Side-chain replacements in an antibody Fv against a Roseateles DUF4936 protein

The surface covered by the starting antibody combined helical stretches of the target, rich in small and nonpolar side chains, with a neighbouring polar loop. VL lay mainly over the helices and VH mainly over the loop. The target was a DUF4936 family protein from an unclassified Roseateles. All structures and all effects on binding described here were computed, not measured.

Target sequence: MIEIYVYYKVAPARVEALHAVLRAWPQVRLMRRDGELGELQTWMEVHTGPDAERTAAALDGLVGPFVEGSRQVERFLPVATPAP

Starting Fv: VH: QVQLQQSDAELVKPGASVKISCKASGYTFTDYRIHWAKQKPEQGLEWIGYIDPENGDTKYNEKFKGKATLTADKSSSTAYMQLNSLTSEDSAVYFCKRNNLEHWGQGTTLTVSS VL: DIQMTQSPASLSVSVGETVTITCRASENIFPILAWYQQKQGKSPQLLVYAASFLEDGVPSRFSGSGSGTQYSLKINSLQSEDFGSYYCQHSYGFPYTFGGGTRLEIK

A model of the two together, with the target as the first chain:
């Protein structure tokens, strides 16, 4: 199934509110870039499973006010693990 | 200190064009979208659109497509809004703002008068 | 487009009173709603975002609430510096739209 990785910058002052809004979407895994030195945090939404397309589109409309700069979208298909 | 300094008030004739500037300081200009809003006397605010200064991407309220053109200059940390084919309906105060929520410019008053 | 219906359009009140301003969205905005205060001749200032989160530096007498299509801004024990205009704005999807505003005047 397709997996969709969406990332963008968020100001630290907005993080609590963004997290509160996203509580209605527990099926979407949220991650933050490790080791950032700047003022902004890079957040990533991980959309997996049969609903990945639907949830990615819905969250685009929902998180817009919190996105600084561009919202980046990367689409991946799973690759089978090579047998030993 | 974050600051958005807008250009001075404009008095122009119908049919002309005007370009309003919004100079940013106190932060990394390319990290934040610049939004624009219109406020007419005795009326509410209208969202015009935004520009992403990093790559030039824009989003417009359909009502302002063809009326407004948003640009940004990374080297001067300045965003611009051009308004074309001016009419009295374009007379308003125009604001730039960093992202959707905070840090507004001081506003630029545009008067379109015959 | 999502329409924001704000009420009342104007209100005349005394210092110390409690005021409630409301906004109704024409469809669910998944509490993506902000409240702004604008003093005459000044830029709008953010009071509340995501319906209920108070911006840093805003006095605690301000509070926001609501969900779905119904939202409110409440000002407890109104102070003289609170007179001015108030606007709601949704930012769930494009275009963003504002309520028509509420002018709060001293009685």
């Amino acid at each position: 199934m397709i997996e969709i990785y969406v990332y963008y910058k968020v100001a630290p002052a907005r993080v609590e509110a963004l997290h509160a809004v996203l509580r209605a979407w527990p099926q979407v895994r949220l991650m933050r870039r490790d080791g950032e030195l700047g003022e902004l945090q890079t957040w990533m939404e991980v959309h997996t499973g049969p609903d990945a397309e639907r949830t990615a589109a819905a969250l685009d409309g929902l998180v817009g006010p919190f996105v600084e700069g561009s919202r980046q979208v990367e689409r991946f298909l799973p690759v089978a693990t090579p047998a030993p | 200190q974050v600051q958005l300094q807008q250009s001075d008030a404009e008095l122009v004739k119908p049919g002309a064009s005007v370009k309003i500037s919004c100079k940013a300081s106190g932060y990394t200009f390319t990290d934040y979208r610049i939004h624009w809003a219109k406020q007419k006397p005795e009326q509410g605010l209208e969202w015009i659109g935004y520009i992403d200064p990093e790559n030039g991407d824009t989003k417009y309220n359909e009502k302002f497509k063809g009326k407004a053109t948003l640009t940004a200059d990374k080297s001067s940390s300045t965003a611009y809004m051009q308004l074309n084919s001016l009419t009295s309906e374009d007379s308003a105060v125009y604001f730039c703002k960093r992202n959707n929520l905070e840090h507004w410019g001081q506003g630029t008053t545009l008067t379109v008068s015959s | 487009d999502i329409q924001m219906t704000q009420s009342p359009a104007s209100l005349s009140v005394s210092v110390g009173e409690t005021v409630t301003i409301t906004c109704r969205a024409s469809e669910n905005i998944f509490p993506i709603l902000a409240w702004y205060q604008q003093k005459q001749g000044k830029s709008p200032q953010l009071l509340v975002y995501a319906a209920s989160f108070l911006e840093d530096g805003v006095p605690s007498r301000f509070s926001g609430s609501g969900s779905g299509t119904q939202y409110s801004l409440k000002i407890n024990s109104l102070q003289s510096e609170d007179f001015g205009s108030y606007y709601c704005q949704h930012s769930y999807g494009f275009p963003y739209t504002f309520g028509g505003g509420t002018r709060l005047e001293i009685k």

Residues are numbered sequentially along each chain, not by an antibody convention. Each variant was built on the best design so far and compared with it.

1. VH Y32K + VL S91V was predicted to bind worse. In the starting design, VH Y32 in CDR-H1 rested against target L40 and E68, and VL S91 in CDR-L3 against target P65. The variant could not be placed on the target with confidence, so its contacts were unknown and neither replacement could be singled out. Both were dropped.

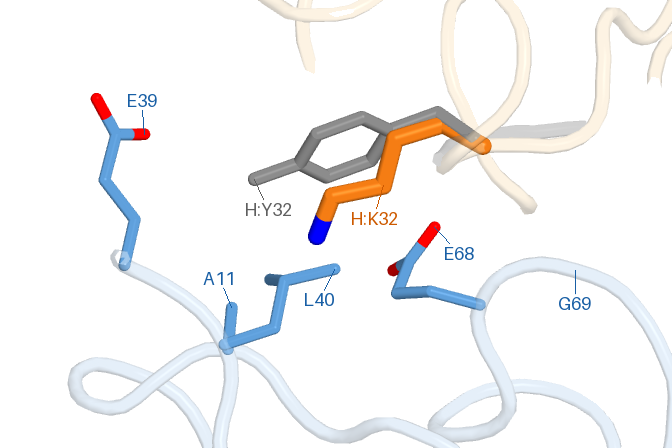
VH Y32K, laid onto the earlier design's pose near target L40, E68 and G69, with the old side chain in gray, the new one in orange and target residues in blue. In every panel, a dashed line is a polar contact in that particular model; the text follows the consensus of the predictions, so the two can differ.

2. VL S91T greatly increased predicted affinity and was carried forward. Threonine kept the contact with target P65, but the antibody settled into a different pose. VH D31 gained a backbone-to-backbone hydrogen bond with target S70, VH Y32 a hydrogen bond to target E68, and VH L101 a contact with target F66. Threonine adds a methyl group while keeping the hydroxyl, and this small addition may have seated both chains better.

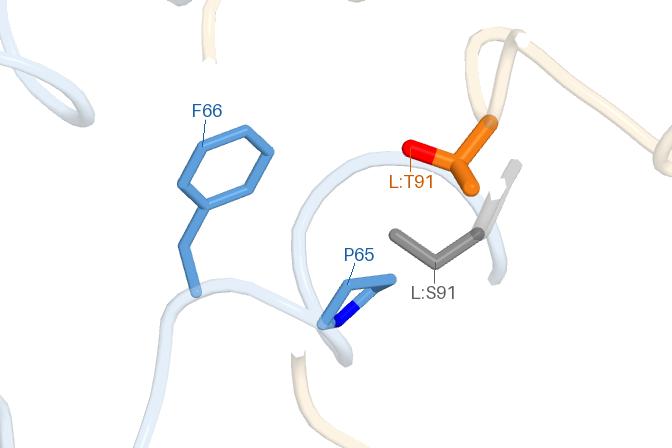
VL S91T with target P65 and F66.

3. VH Y32R was a far poorer predicted binder and was discarded. The tyrosine had packed against target E68 and G69, hydrogen-bonding to E68 and to the G69 backbone. Arginine formed a salt bridge with E68 but gave up G69, and the contacts just gained by VH D31 and L101 disappeared. An exposed charge pair probably could not substitute for the fit of a flat ring against this loop.

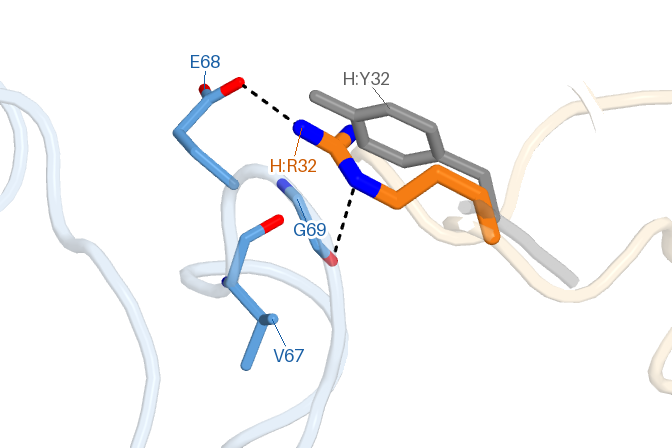
VH Y32R with target V67, E68 and G69.

4. VH E102R, in CDR-H3, was computed to be favorable and was kept. It traded a salt bridge with target R14 for a like charge near that residue, but in a shifted pose the arginine packed against target P65 and hydrogen-bonded to its backbone. VL F30 moved from target A24 to W25, VL I32 reached target A58, and VH D31 gained hydrogen bonding to target S70. VH Y32 and L101 lost their packing against target E68 and F66, respectively. The new contacts apparently outweighed both these losses and the repulsion.

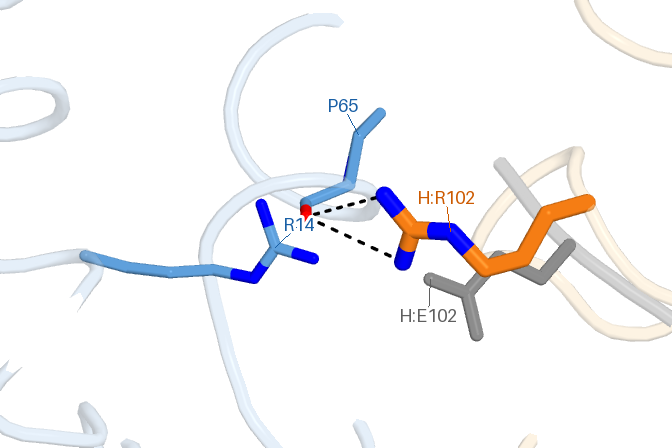
VH E102R with target R14 and P65, the old binder laid onto the new pose.

5. VL Y49L + VL Y96R sharply decreased predicted affinity, and neither was retained. The framework residue VL Y49 had hydrogen-bonded to target R14 and covered P65 and F66. Leucine, lacking a hydroxyl, only packed against R14 and F66. In CDR-L3, VL Y96 had grazed target D60 and G61, whereas arginine bonded to the G61 backbone. The pose moved, and despite some new packing elsewhere, VH R102 lost target P65 and VL F30 lost target W25. Either replacement could have been responsible.

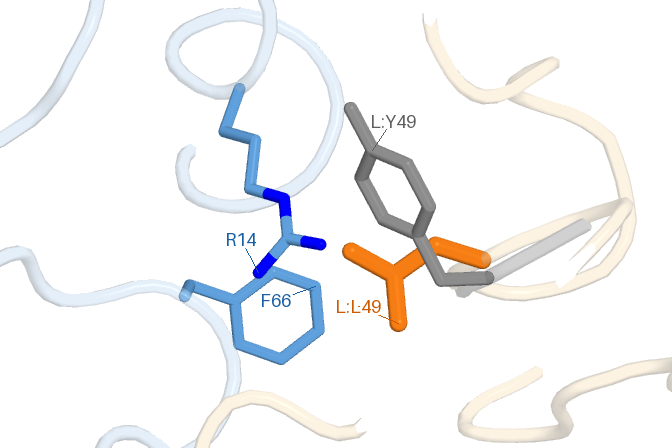
VL Y49L with target R14 and F66, the old binder laid onto the new pose.

6. With VH E54K + VH N99D, predicted affinity increased, and both replacements were carried forward. VH E54 in CDR-H2 had made no lasting contact, whereas lysine hydrogen-bonded to target Q72. VH N99 in CDR-H3 had only brushed target G64, whereas aspartate hydrogen-bonded to target S70. Lysine is a long-reaching donor and aspartate a good acceptor for a serine hydroxyl, but this variant did not separate their contributions.

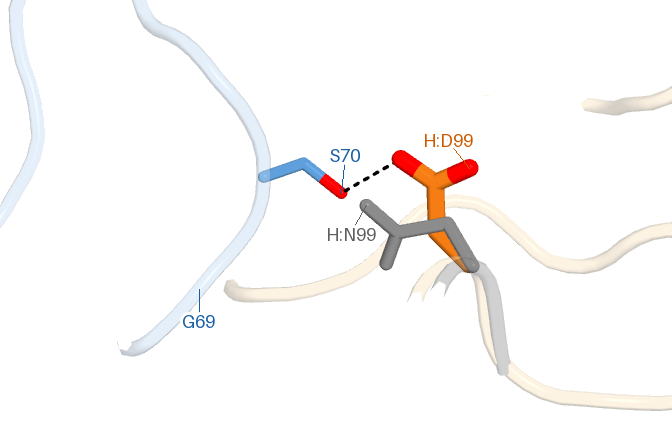
VH N99D with target G69 and S70.

7. VL A50G, in CDR-L2, was predicted to bind worse and was not kept. The alanine methyl had sat against target F66, while glycine made only a glancing contact with target L62. The bond from VH K54 to target Q72 was also lost. Removing the methyl probably left a gap over this nonpolar patch and may have loosened the CDR.

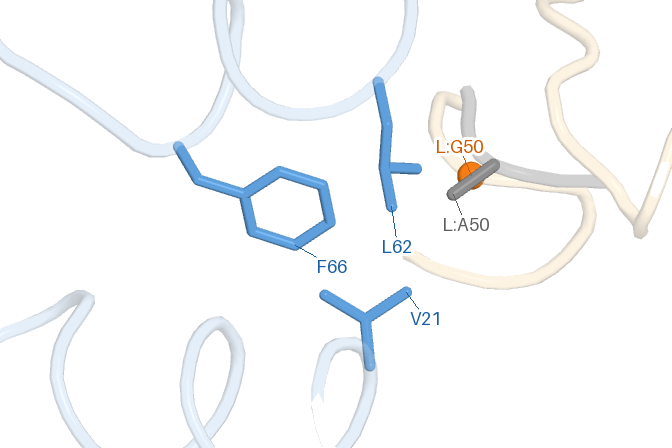
VL A50G with target V21, L62 and F66.

8. VH R33L, in CDR-H1, was computed to be unfavorable and was dropped. Arginine had formed a salt bridge with target D60, and a hydrogen bond involving the backbone had linked it to target S70. Leucine made no persistent contact, presumably because it had neither the reach nor the charge to engage D60.

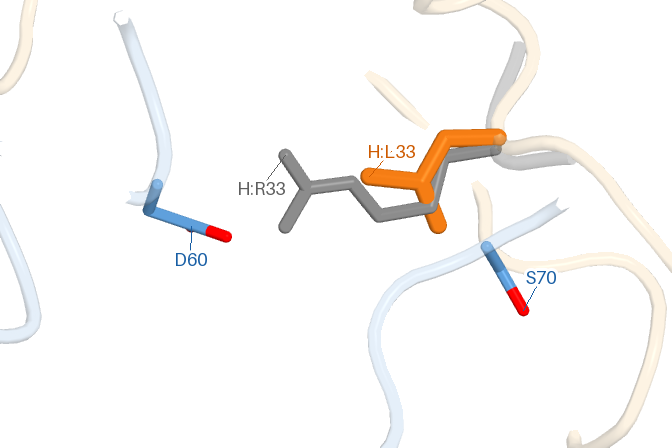
VH R33L with target D60 and S70.

9. VL F30I, in CDR-L1, lowered predicted affinity, so the phenylalanine stayed. Both side chains packed against target W25, and the contacts alone did not explain the difference. A flat aromatic ring may match tryptophan better than a smaller, branched side chain does.

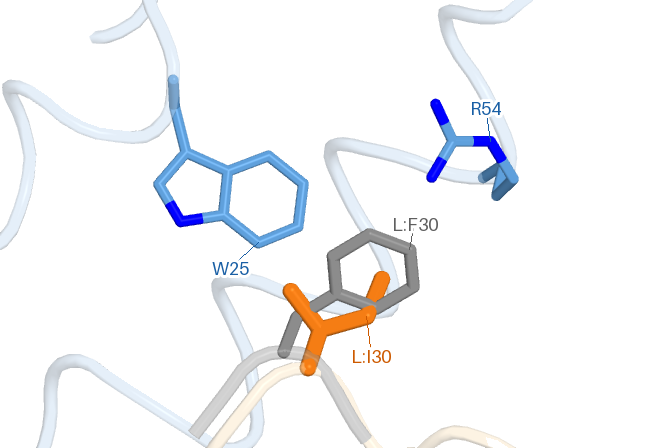
VL F30I with target W25 and R54.

10. VH R102V was predicted to bind much worse and was discarded. Valine removed the like charge near target R14, but also the packing and backbone hydrogen bond at target P65, and it found no other partner. Together with the earlier glutamate, this suggested that reaching P65 mattered more here than matching the charge of R14.

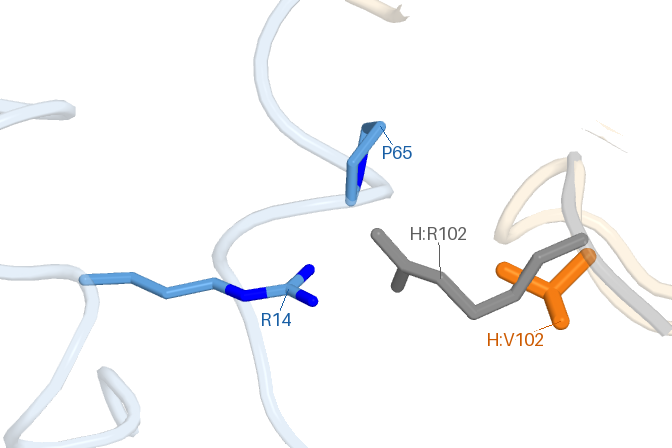
VH R102V with target R14 and P65.

11. VH D31L, in CDR-H1, left predicted affinity essentially unchanged and was not adopted. Both residues bonded to target S70 through the backbone, with leucine showing some additional hydrogen bonding there. A main-chain contact does not require a particular side chain, which may explain why such different residues fared alike.

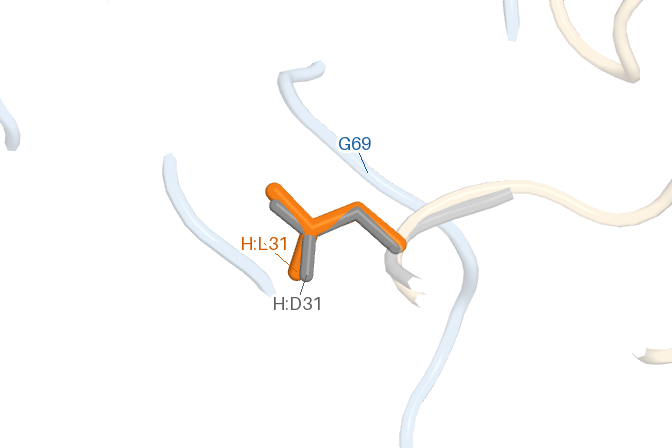
VH D31L with target G69.

12. VH K54S was computed to be about neutral, and the lysine remained. Serine lost the hydrogen bond to target Q72 and made no lasting contact, so that bond seemed to contribute little. The gain in variant 6 may therefore have come from VH N99D, from removing the negative charge of VH E54, or from both.

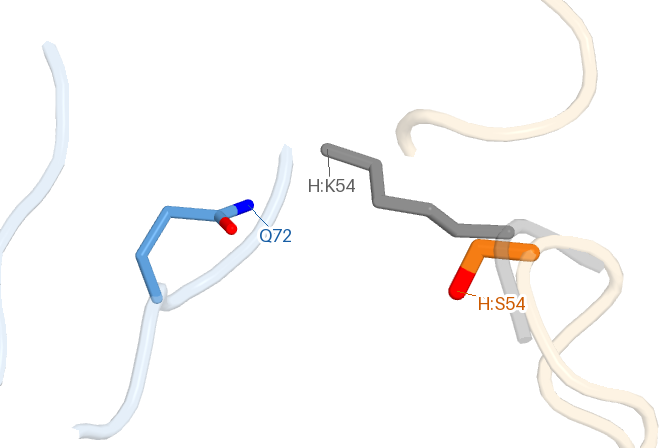
VH K54S with target Q72.

13. VL Y92R, in CDR-L3, caused a large decrease in predicted affinity and was dropped. Tyrosine had rested on target A58, while arginine lay against target W25 and L62 in an altered pose. VH Y32 regained target E68 and VH N100 bonded to target R14, but VH R102 lost target P65 and VH K54 lost target Q72. A charged side chain probably suited this nonpolar patch poorly, and the P65 contact of VH R102 was again absent from a much poorer predicted binder.

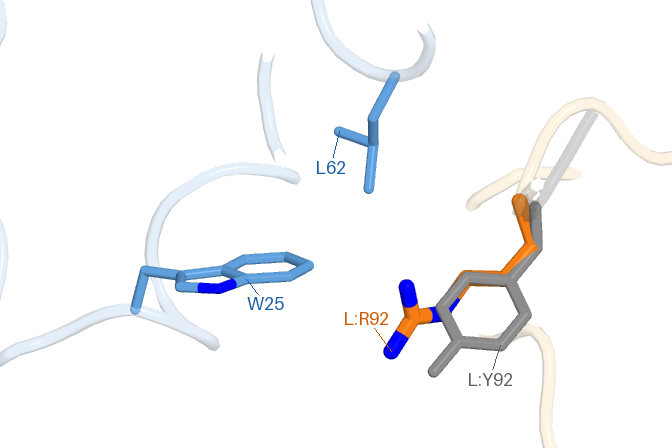
VL Y92R with target W25 and L62, the old binder laid onto the new pose.

14. VH R33Y was a poorer predicted binder and was set aside. Tyrosine packed against target S70 but preserved neither the hydrogen bond to it nor the salt bridge with target D60. Since leucine had also been unfavorable, bulk alone seemed unable to replace arginine's polar contacts.

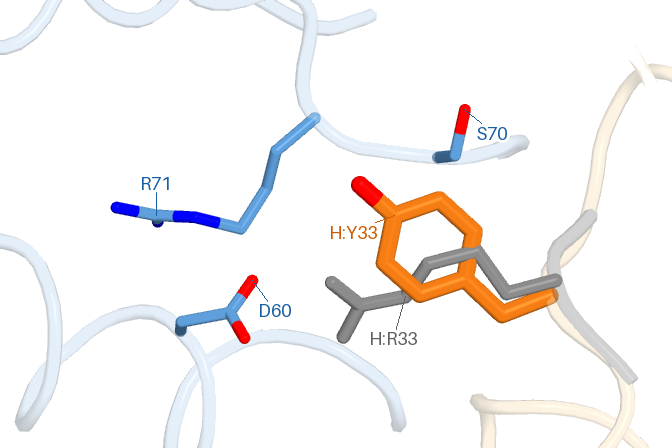
VH R33Y with target D60, S70 and R71.

15. For VL I32D, in CDR-L1, predicted affinity decreased, and the isoleucine was retained. It had spanned target A58, G61 and L62, whereas aspartate touched only L62 and hydrogen-bonded to its backbone. VH N100 gained packing against target G64 and bonds to the backbones of target G64 and G69. These evidently did not make up for the lost packing and the likely cost of placing a carboxylate against a nonpolar helix face.

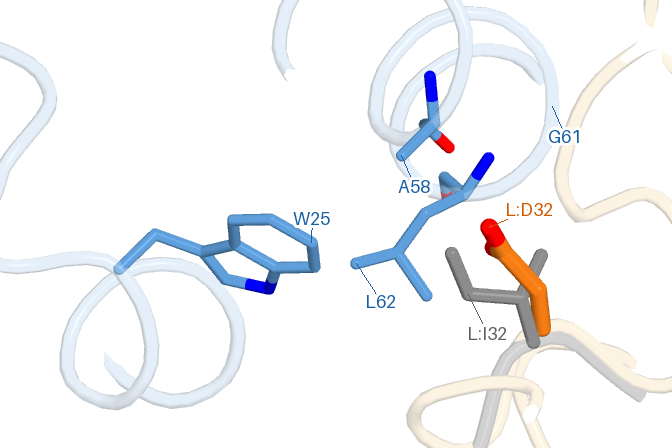
VL I32D with target A58, G61 and L62.

The best design overall was variant 6, which carried VL S91T + VH E54K + VH N99D + VH E102R. It was predicted to bind far better than the starting Fv, and its interface was modelled with confidence.

Final Fv: VH: QVQLQQSDAELVKPGASVKISCKASGYTFTDYRIHWAKQKPEQGLEWIGYIDPKNGDTKYNEKFKGKATLTADKSSSTAYMQLNSLTSEDSAVYFCKRDNLRHWGQGTTLTVSS VL: DIQMTQSPASLSVSVGETVTITCRASENIFPILAWYQQKQGKSPQLLVYAASFLEDGVPSRFSGSGSGTQYSLKINSLQSEDFGSYYCQHTYGFPYTFGGGTRLEIK

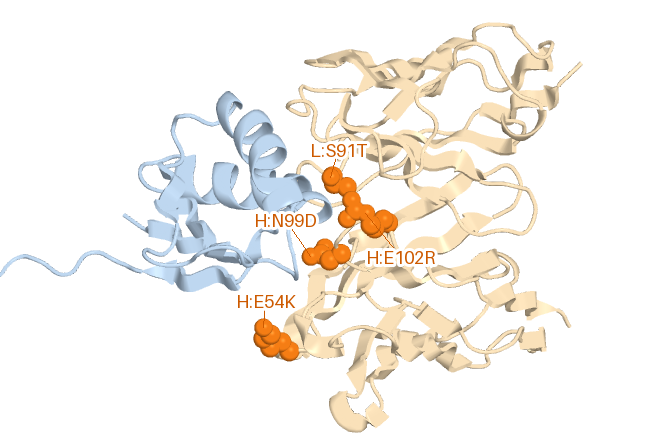
The whole final complex, with the target in pale blue, the binder in pale orange and the side chains that differ from the start as orange spheres.

Over the target's helices and nearby W25, the predictions favored close, largely nonpolar packing from VL: aromatic F30 on target W25, I32 across target A58, G61 and L62, the methyl of A50 on target F66, and Y92 on target A58. They preferred threonine to serine at VL 91, which in the final pose packed against target G61 and bonded to its backbone. VL Y49 also covered target P65 and F66, though it was never replaced alone.

From VH, the predictions favored well-placed polar groups: R102 reaching target P65 despite the nearby R14, R33 pairing with target D60, Y32 lying against target G69, and possibly D99 bonding to target S70. VH 31 tolerated leucine, and VH 54 tolerated serine. The changes to avoid, by these predictions, were charges at VL 32 or VL 92, smaller side chains at VL 30 or VL 50, arginine at VH 32, and uncharged substitutes for the arginines at VH 33 and VH 102.